Student: The target is the probable chemoreceptor glutamine deamidase CheD from Acetobacter.

Target sequence: MLDADTILVTQGEMCISADPKIIIRTLVGSCIAACMFDSEAKIGGMNHFLLPDGSGISAASRLSYGFHAMECLINGLVKQGARKSNLCCKLFGGANIRSSLGDIGTRNAQFATDFLNSEGIPCVGASLGGDRGRKIRFWPVIGKAQQFMICDDFLLNHELETAKKDLLRRQNSAVQEVEFF

Starting nanobody, numbered sequentially along the chain: DVQLVESGGGLVQPGGSLRLSCAASGFTFSNYIMGWFRQAPGKEREFIGAIGAKTSFAYYADSEQGRFTISRDNSKNTLYLQMNSLRPEDTAVYYCAKLSPPRHYGESEEELFYWGQGTLVTVSS

Folding the sequences together gives this model.
């Protein structure tokens, strides 16, 4: 179900919109959601990415996915009318939810932060790290973001499969812990 | 045909500096993330760092100690590696590399990168 014009972004995906009715949402644990927007052009987008980790995965291979995700988001926004000098970003995720995964969430968060700093793109809101998953809603035209923290029991993969069904039940009663404007 | 031609290698004394260049042709250089690798005698190829296609962001391997700087000039289709404070253990063949767009997670370096022929750097008194 769509609560008006809600679009789900999952791992490896990206969504860009200049439609003021569109809300982009995602679920992040150790992954990163980067919410990037140009408030003058009234356009924004969200990506959702992970730097792969594990034995046999080189630093070069790991980095290629983060580079690709961030460059595609910036390129996509600029092609649709944003100016790179006007971009702002809000970052979410980077939790270390499973001890067996080490500090992958911390590494994902550090990559995203370093990328934005190097590119001169202000990070105007962030909720990174910790040990809990996050549900994120992002209004790309105005750059507003909302976050709801999820306990570990909620990460048993129920949230993603029920996201479409849950839209009908949650259309008027979304729970919010933090808003980012 | 994709071609990456490294140059600027040679013999240098410890503490010295070199600037390596990589001339790219056969593809739209400004669309691709580029990187530097090296391979010392008897060792496996080692990642040095990479730089974004249309961004100035450069990332360096954890083993890199701040002595190297990656840059590019998209108007000249050229990738650079500035190496300072060189040490004998920096002796290696240095390779320019073009990153293919990743299609899914878990791809190997051989699946993701196209390498040039390399240029030899020897650090010795």
């Amino acid at each position: 179900m769509l609560d008006a014009d809600t679009i789900l972004v999952t791992q490896g995906e990206m969504c860009i919109s200049a439609d003021p009715k569109i809300i982009i949402r995602t679920l992040v644990g150790s992954c990163i959601a980067a919410c990037m927007f140009d408030s003058e052009a009234k356009i924004g987008g969200m990506n959702h990415f992970l730097l792969p980790d594990g034995s046999g995965i080189s630093a070069a291979s790991r980095l290629s996915y983060g580079f690709h995700a961030m460059e595609c988001l910036i390129n996509g926004l600029v092609k649709q009318g944003a100016r790179k000098s006007n971009l702002c970003c809000k970052l979410f995720g980077g939790a270390n939810i499973r001890s067996s995964l080490g500090d992958i969430g911390t590494r994902n968060a550090q990559f995203a932060t370093d990328f934005l700093n190097s590119e001169g793109i202000p990070c105007v809101g962030a909720s990174l790290g910790g040990d809990r998953g996050r549900k994120i809603r992002f209004w790309p035209v105005i750059g507003k973001a909302q976050q709801f923290m999820i306990c570990d029991d909620f990460l048993l993969n129920h949230e993603l499969e029920t996201a479409k069904k849950d839209l009908l039940r949650r259309q008027n009663s979304a729970v919010q812990e933090v808003e980012f404007f | 045909d994709v071609q990456l031609v490294e140059s600027g290698g040679g013999l240098v004394q410890p503490g010295g500096s070199l600037r390596l260049s990589c001339a790219a042709s056969g593809f739209t250089f400004s669309n691709y993330i580029m990187g530097w690798f090296r391979q010392a005698p008897g060792k496996e190829r080692e990642f040095i760092g990479a730089i974004g296609a249309k961004t100035s962001f450069a990332y360096y391997a954890d083993s890199e100690q701040g002595r190297f700087t990656i840059s590019r000039d998209n108007s000249k289709n050229t990738l650079y590696l500035q190496m300072n404070s060189l040490r004998p253990e920096d002796t290696a063949v240095y390779y320019c590399a073009k990153l293919s767009p990743p299609r899914h997670y878990g791809e190997s370096e051989e699946e993701l990168f196209y390498w040039g022929q390399g240029t030899l750097v020897t650090v010795s008194s």

All structures and effects on binding here are computed predictions, not laboratory measurements.

What does G52T/S56E do in the nanobody's CDR2?

Tutor: Predicted binding is reduced. In the starting design, our baseline, G52 only grazes target F67 and E71, while S56 hydrogen-bonds to target E119. The variant cannot be placed reliably. A glutamate beside E119 may be repelled, though the added bulk at 52 could also matter.

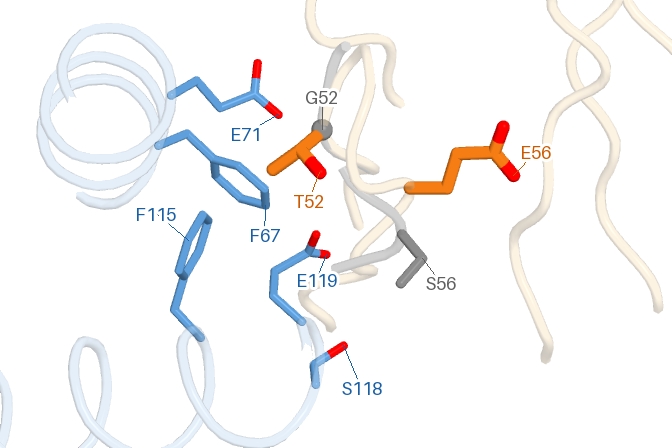
G52T/S56E overlaid on the baseline pose, with old side chains gray, new ones orange, and target residues including F67, E71 and E119 blue. The close-ups each come from a single predicted structure, whose polar contacts are dashed; the discussion ignores those that don't recur across predictions.

Student: What about I33R/E109W?

Tutor: It ranks far lower. Binder I33, in CDR1, rests against target F67, and E109, in CDR3, hydrogen-bonds to target S58. No dependable pose emerges afterward. Plausibly a charge suits the aromatic patch poorly, or tryptophan is too bulky for the polar loop contact.

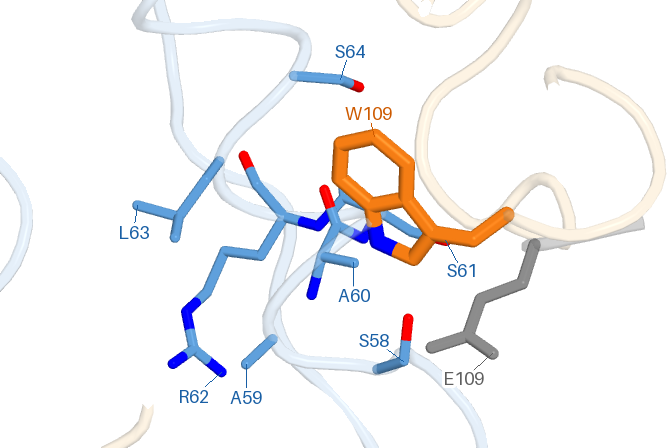
E109W overlaid on the baseline pose, beside target S58 through S64.

Student: How does F57Y fare?

Tutor: Predicted binding is improved, and this becomes the baseline. Either ring lies against the target's helical residues F67, F111, F115 and S118, with a backbone hydrogen bond to E119. Tyrosine trades packing on target D114 for E119, and binder I33 gains contact with target E71. Its hydroxyl may suit the polar rim of this aromatic patch, although no new hydrogen bond appears.

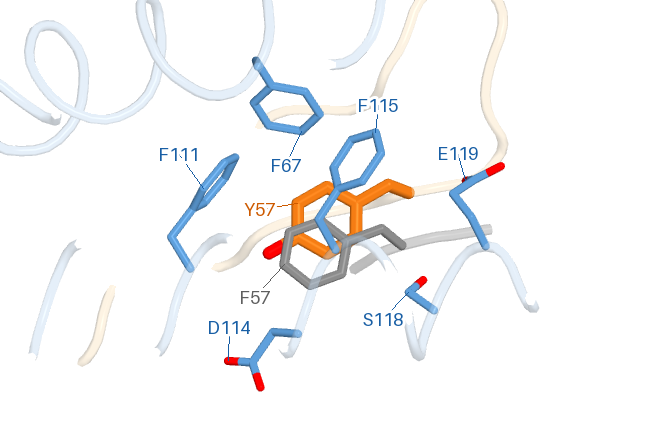
F57Y with target F67, F111, D114, F115, S118 and E119.

Student: And P102Y, in CDR3?

Tutor: That is a much poorer predicted binder. The proline sits against target Y65 and H68, whereas the tyrosine variant has no trustworthy pose. Proline's compact, rigid ring may both fit this spot and shape the loop.

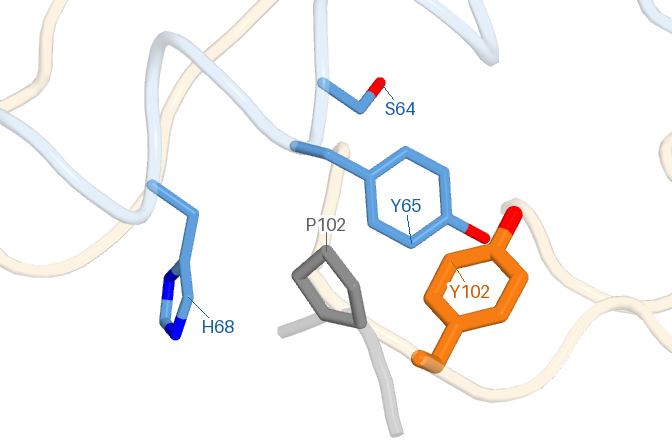
P102Y overlaid on the baseline pose, near target S64, Y65 and H68.

Student: What happens with K54A/Y57F/L99I?

Tutor: It ranks lower. A54 keeps the backbone hydrogen bond to target E71, and F57 keeps the tyrosine's contacts. However, I99 only brushes target S64, where leucine packs, and binder S56 loses its side-chain hydrogen bond to target E119. Undoing the favorable swap at 57 probably contributes too.

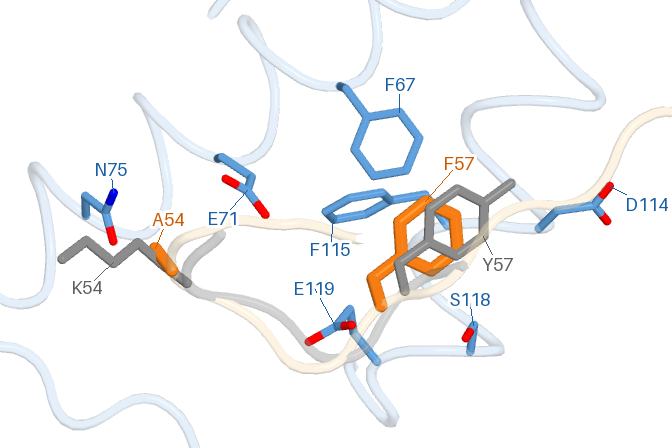
K54A/Y57F with target residues including F67, E71, N75 and E119.

Student: What does Y59M do?

Tutor: Predicted binding is essentially unchanged, so the baseline keeps Y59. This CDR2 tyrosine touches target L63 and F67, while methionine touches F67 and F111. One hydrophobic contact seems to substitute for another.

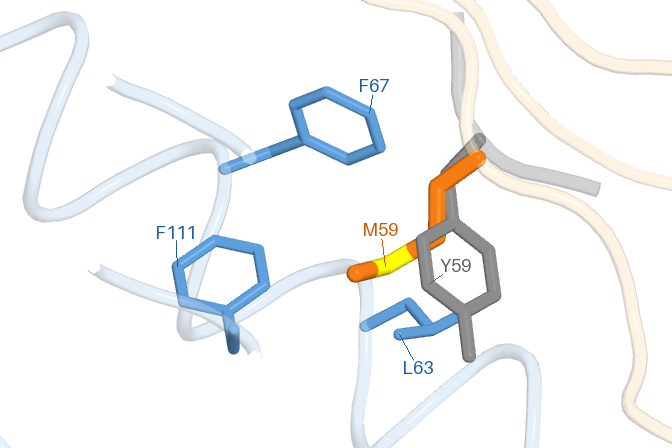
Y59M with target L63, F67 and F111.

Student: How about A53L/P101A?

Tutor: The pair is expected to hurt badly. Binder A53 makes a backbone hydrogen bond to target E71, and P101 leans on target H68. With no reliable pose for the variant, crowding by leucine and a loosened CDR3 are only possibilities.

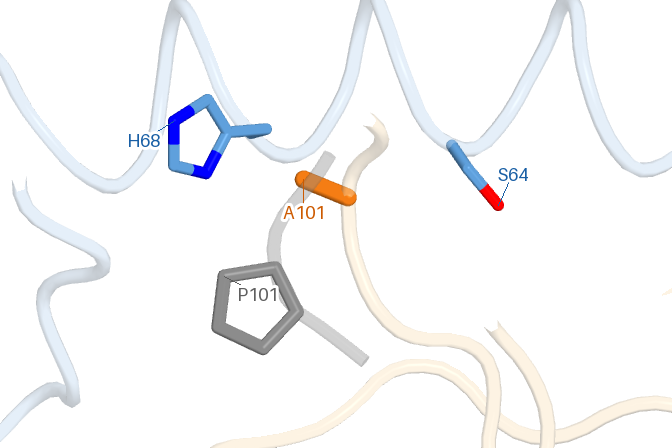
P101A with target S64 and H68.

Student: And the trial with G52Q/L99Y/L112S?

Tutor: Predicted binding is greatly reduced. In the baseline, G52 skims target F67 and E71, while CDR3's L99 and L112 meet target S64 and S61 respectively. The variant's placement is uncertain. Larger side chains at 52 and 99 may crowd the helical surface, and serine may cover it less well than leucine.

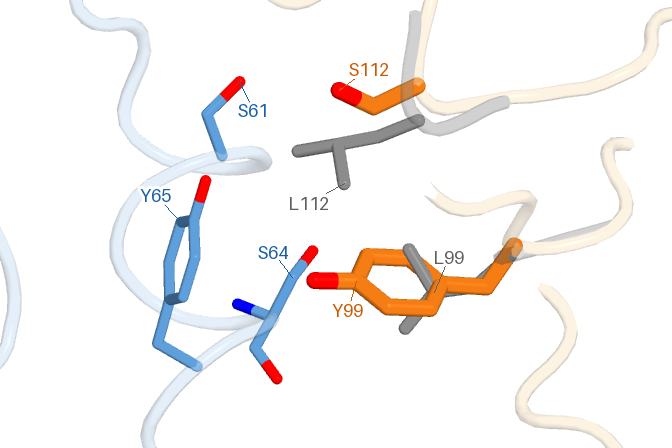
L99Y/L112S overlaid on the baseline pose, near target S61, S64 and Y65.

Student: What comes of F113W?

Tutor: It is a poorer predicted binder. This CDR3 phenylalanine contacts target A60. Tryptophan reaches S61 as well, but the pose shifts. Despite new packing elsewhere, binder I33 leaves target E71, binder L99 leaves target S64, and binder E109 loses its hydrogen bond to target S58. The larger ring seems to fit only by moving its neighbors.

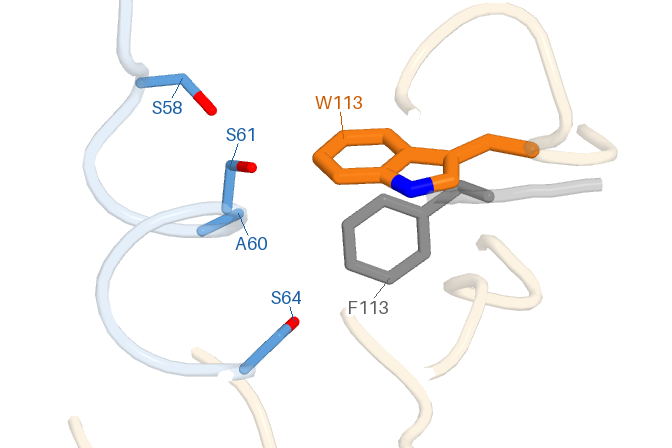
F113W with target S58, A60, S61 and S64.

Student: What about L112I?

Tutor: It ranks lower. Both isomers touch target S61, but binder G106 and E107 lose their backbone hydrogen bonds to target Y65, even as the framework gains contact with target G56 and I57. Branching closer to the backbone may nudge CDR3 out of position.

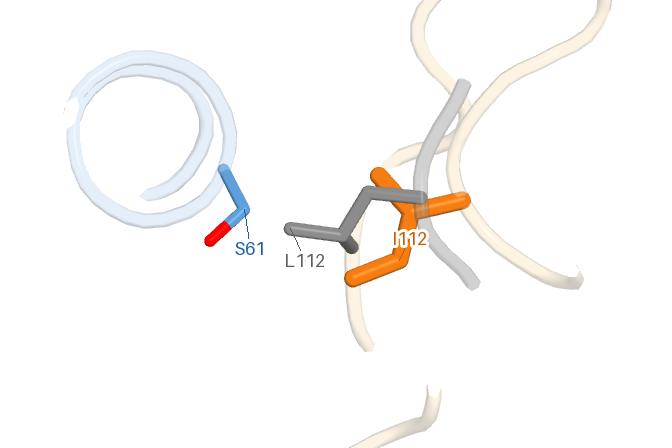
L112I beside target S61, with the old binder overlaid on the new pose.

Student: How does K54I/S56R do?

Tutor: Predicted binding is greatly improved, making this the baseline. Like lysine, I54 has a backbone hydrogen bond to target E71, but it adds one to K84 and packs against E71, I74 and N75. R56 keeps the backbone bond to target E119 while losing serine's side-chain bond. Hydrophobic packing at 54 is a plausible cause, though arginine's charge near E119 could also help.

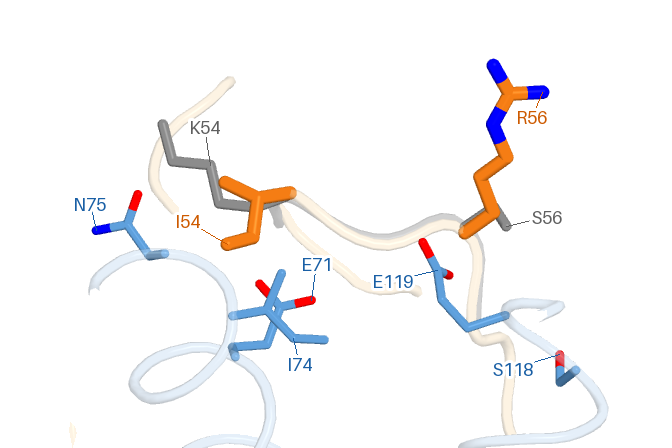
K54I/S56R with target E71, I74, N75, S118 and E119.

Student: And I54V/E109D?

Tutor: That is expected to hurt. The smaller valine still touches target N75, but loses the packing on E71 and I74 and the bond to K84. D109 keeps a hydrogen bond to target S58 and adds bonding to S61, while giving up packing on S58 and A60. Thinner coverage at 54 may be responsible, but neither swap is isolated.

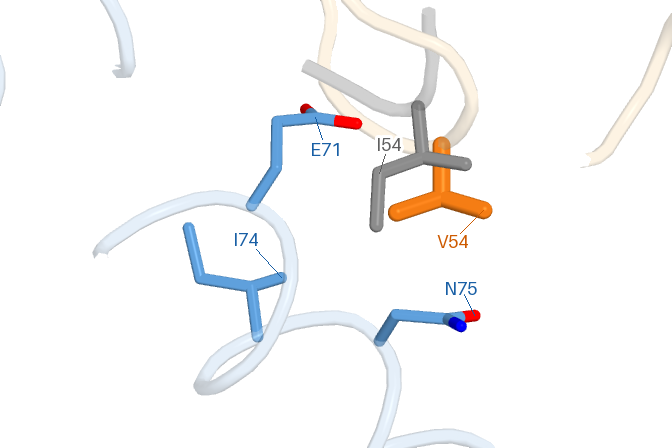
I54V with target E71, I74 and N75.

Student: What does A53I/G106A do?

Tutor: It ranks far lower. Binder A53 and G106 make backbone hydrogen bonds to target E71 and Y65 respectively, and the variant finds no convincing pose. Such close approaches may leave little room for larger side chains. That fits the A53L trial too, although both include another swap.

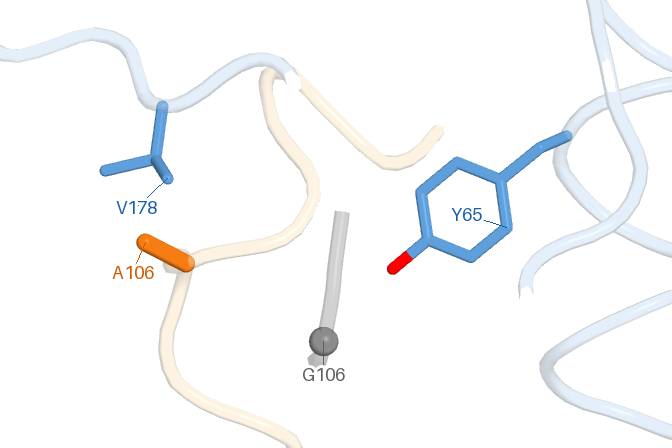
G106A overlaid on the baseline pose, with target Y65 and V178.

Student: How about R56S/Y57F/E109D?

Tutor: Predicted binding is reduced. The backbone bonds to target E119 and the hydrogen bond to target S58 survive. But F57 lacks the tyrosine's contact with target F111, D109 no longer packs against target S58 and A60, and binder T55 parts from target F115. Losing tyrosine is a reasonable suspect, since F57Y alone ranks higher.

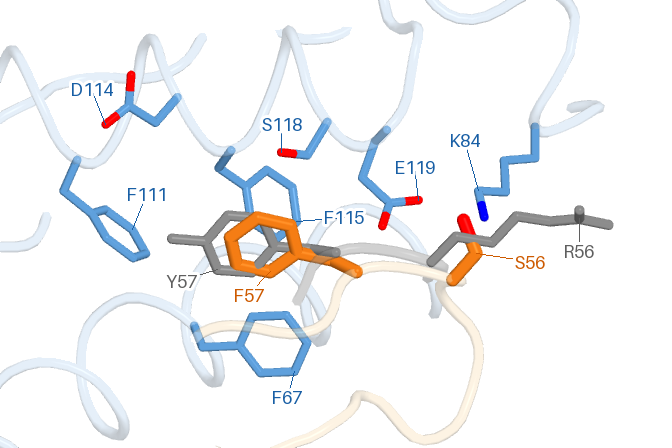
R56S/Y57F with target residues including F67, F111, F115 and E119.

Student: What happens with P102T/Y105Q/G106F?

Tutor: It is a far poorer predicted binder. P102 nestles against target S64, Y65 and H68, whereas threonine hardly reaches H68. Y105 lies against target Q11, P52 and Y65, whereas glutamine holds no lasting contact. F106 packs against target Y65 in place of glycine's backbone bond. The pose shifts, and binder H104 also loses its bond to Y65, suggesting that the loop no longer fits around that residue.

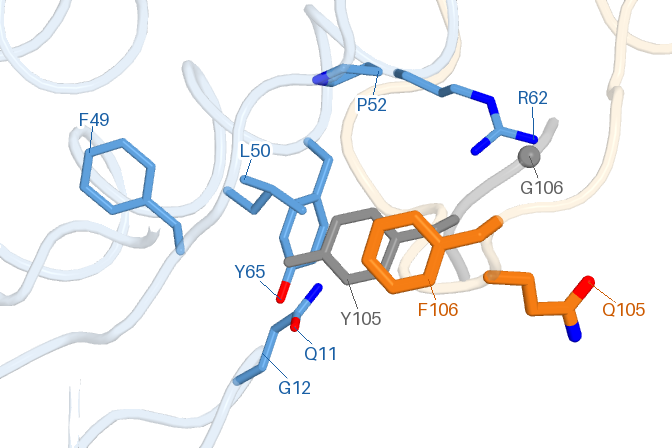
Y105Q/G106F with target residues including Q11, L50, P52 and Y65.

Student: And I54F/R56S/E109D?

Tutor: It ranks higher and becomes the baseline. F54 keeps the backbone bond to target E71 and packs against E71 and N75, though it loses I74 and K84. S56 regains its side-chain hydrogen bond to target E119, and D109 still bonds to target S58. R56S/E109D also occurs in a lower-ranking variant, which points toward F54 together with the retained Y57. A broad ring may cover the helix well, but the contacts alone do not explain the gain.

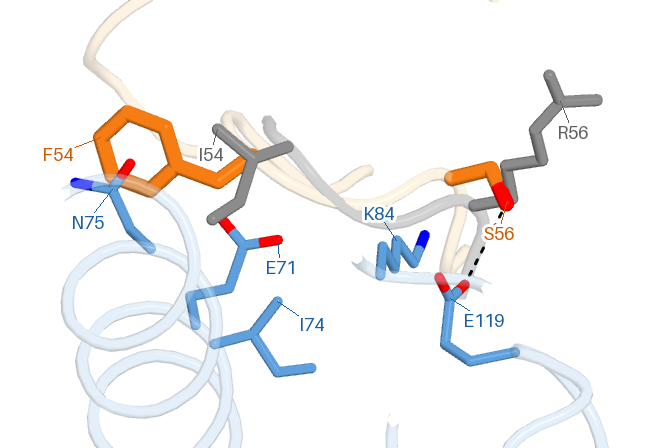
I54F/R56S with target E71, I74, N75, K84 and E119.

Student: Which design ranks highest overall?

Tutor: This latest baseline, a far better predicted binder than the start, from which it differs by K54F/F57Y/E109D.

Its sequence: DVQLVESGGGLVQPGGSLRLSCAASGFTFSNYIMGWFRQAPGKEREFIGAIGAFTSYAYYADSEQGRFTISRDNSKNTLYLQMNSLRPEDTAVYYCAKLSPPRHYGESDEELFYWGQGTLVTVSS

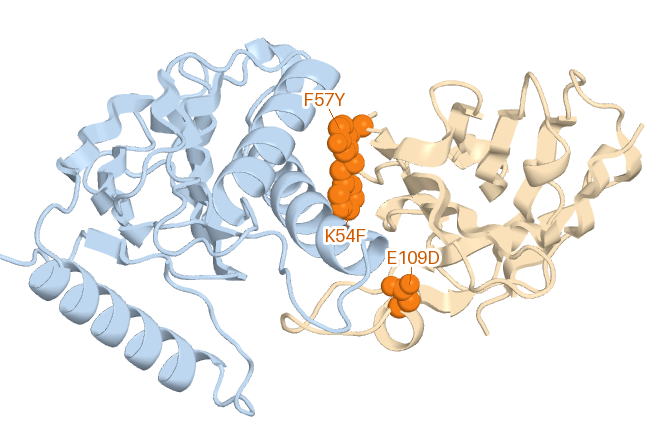
The final complex, with the target pale blue, the binder pale orange and the side chains changed by K54F/F57Y/E109D as orange spheres.

Student: So what does this target want from a binder?

Tutor: The predictions favor a CDR2 that covers the target's helices and hydrogen-bonds to its E71 and E119. That means a sizable hydrophobic residue at binder position 54, phenylalanine or isoleucine, and tyrosine at 57 against target F67, F111 and F115. Serine or arginine can serve at binder position 56, and tyrosine or methionine at 59.

In CDR3, they favor keeping P101, P102, Y105 and G106 around target Y65 and H68, and L99, L112 and F113 against target S64, S61 and A60. Either acidic residue at binder position 109 reaches target S58.

Tyrosine at 102, isoleucine at 112 and tryptophan at 113 are each expected to hurt the binder. Extra bulk at 52, 53 or 106, arginine at 33 and glutamate at 56 also look worth avoiding, though that evidence comes only from combined swaps.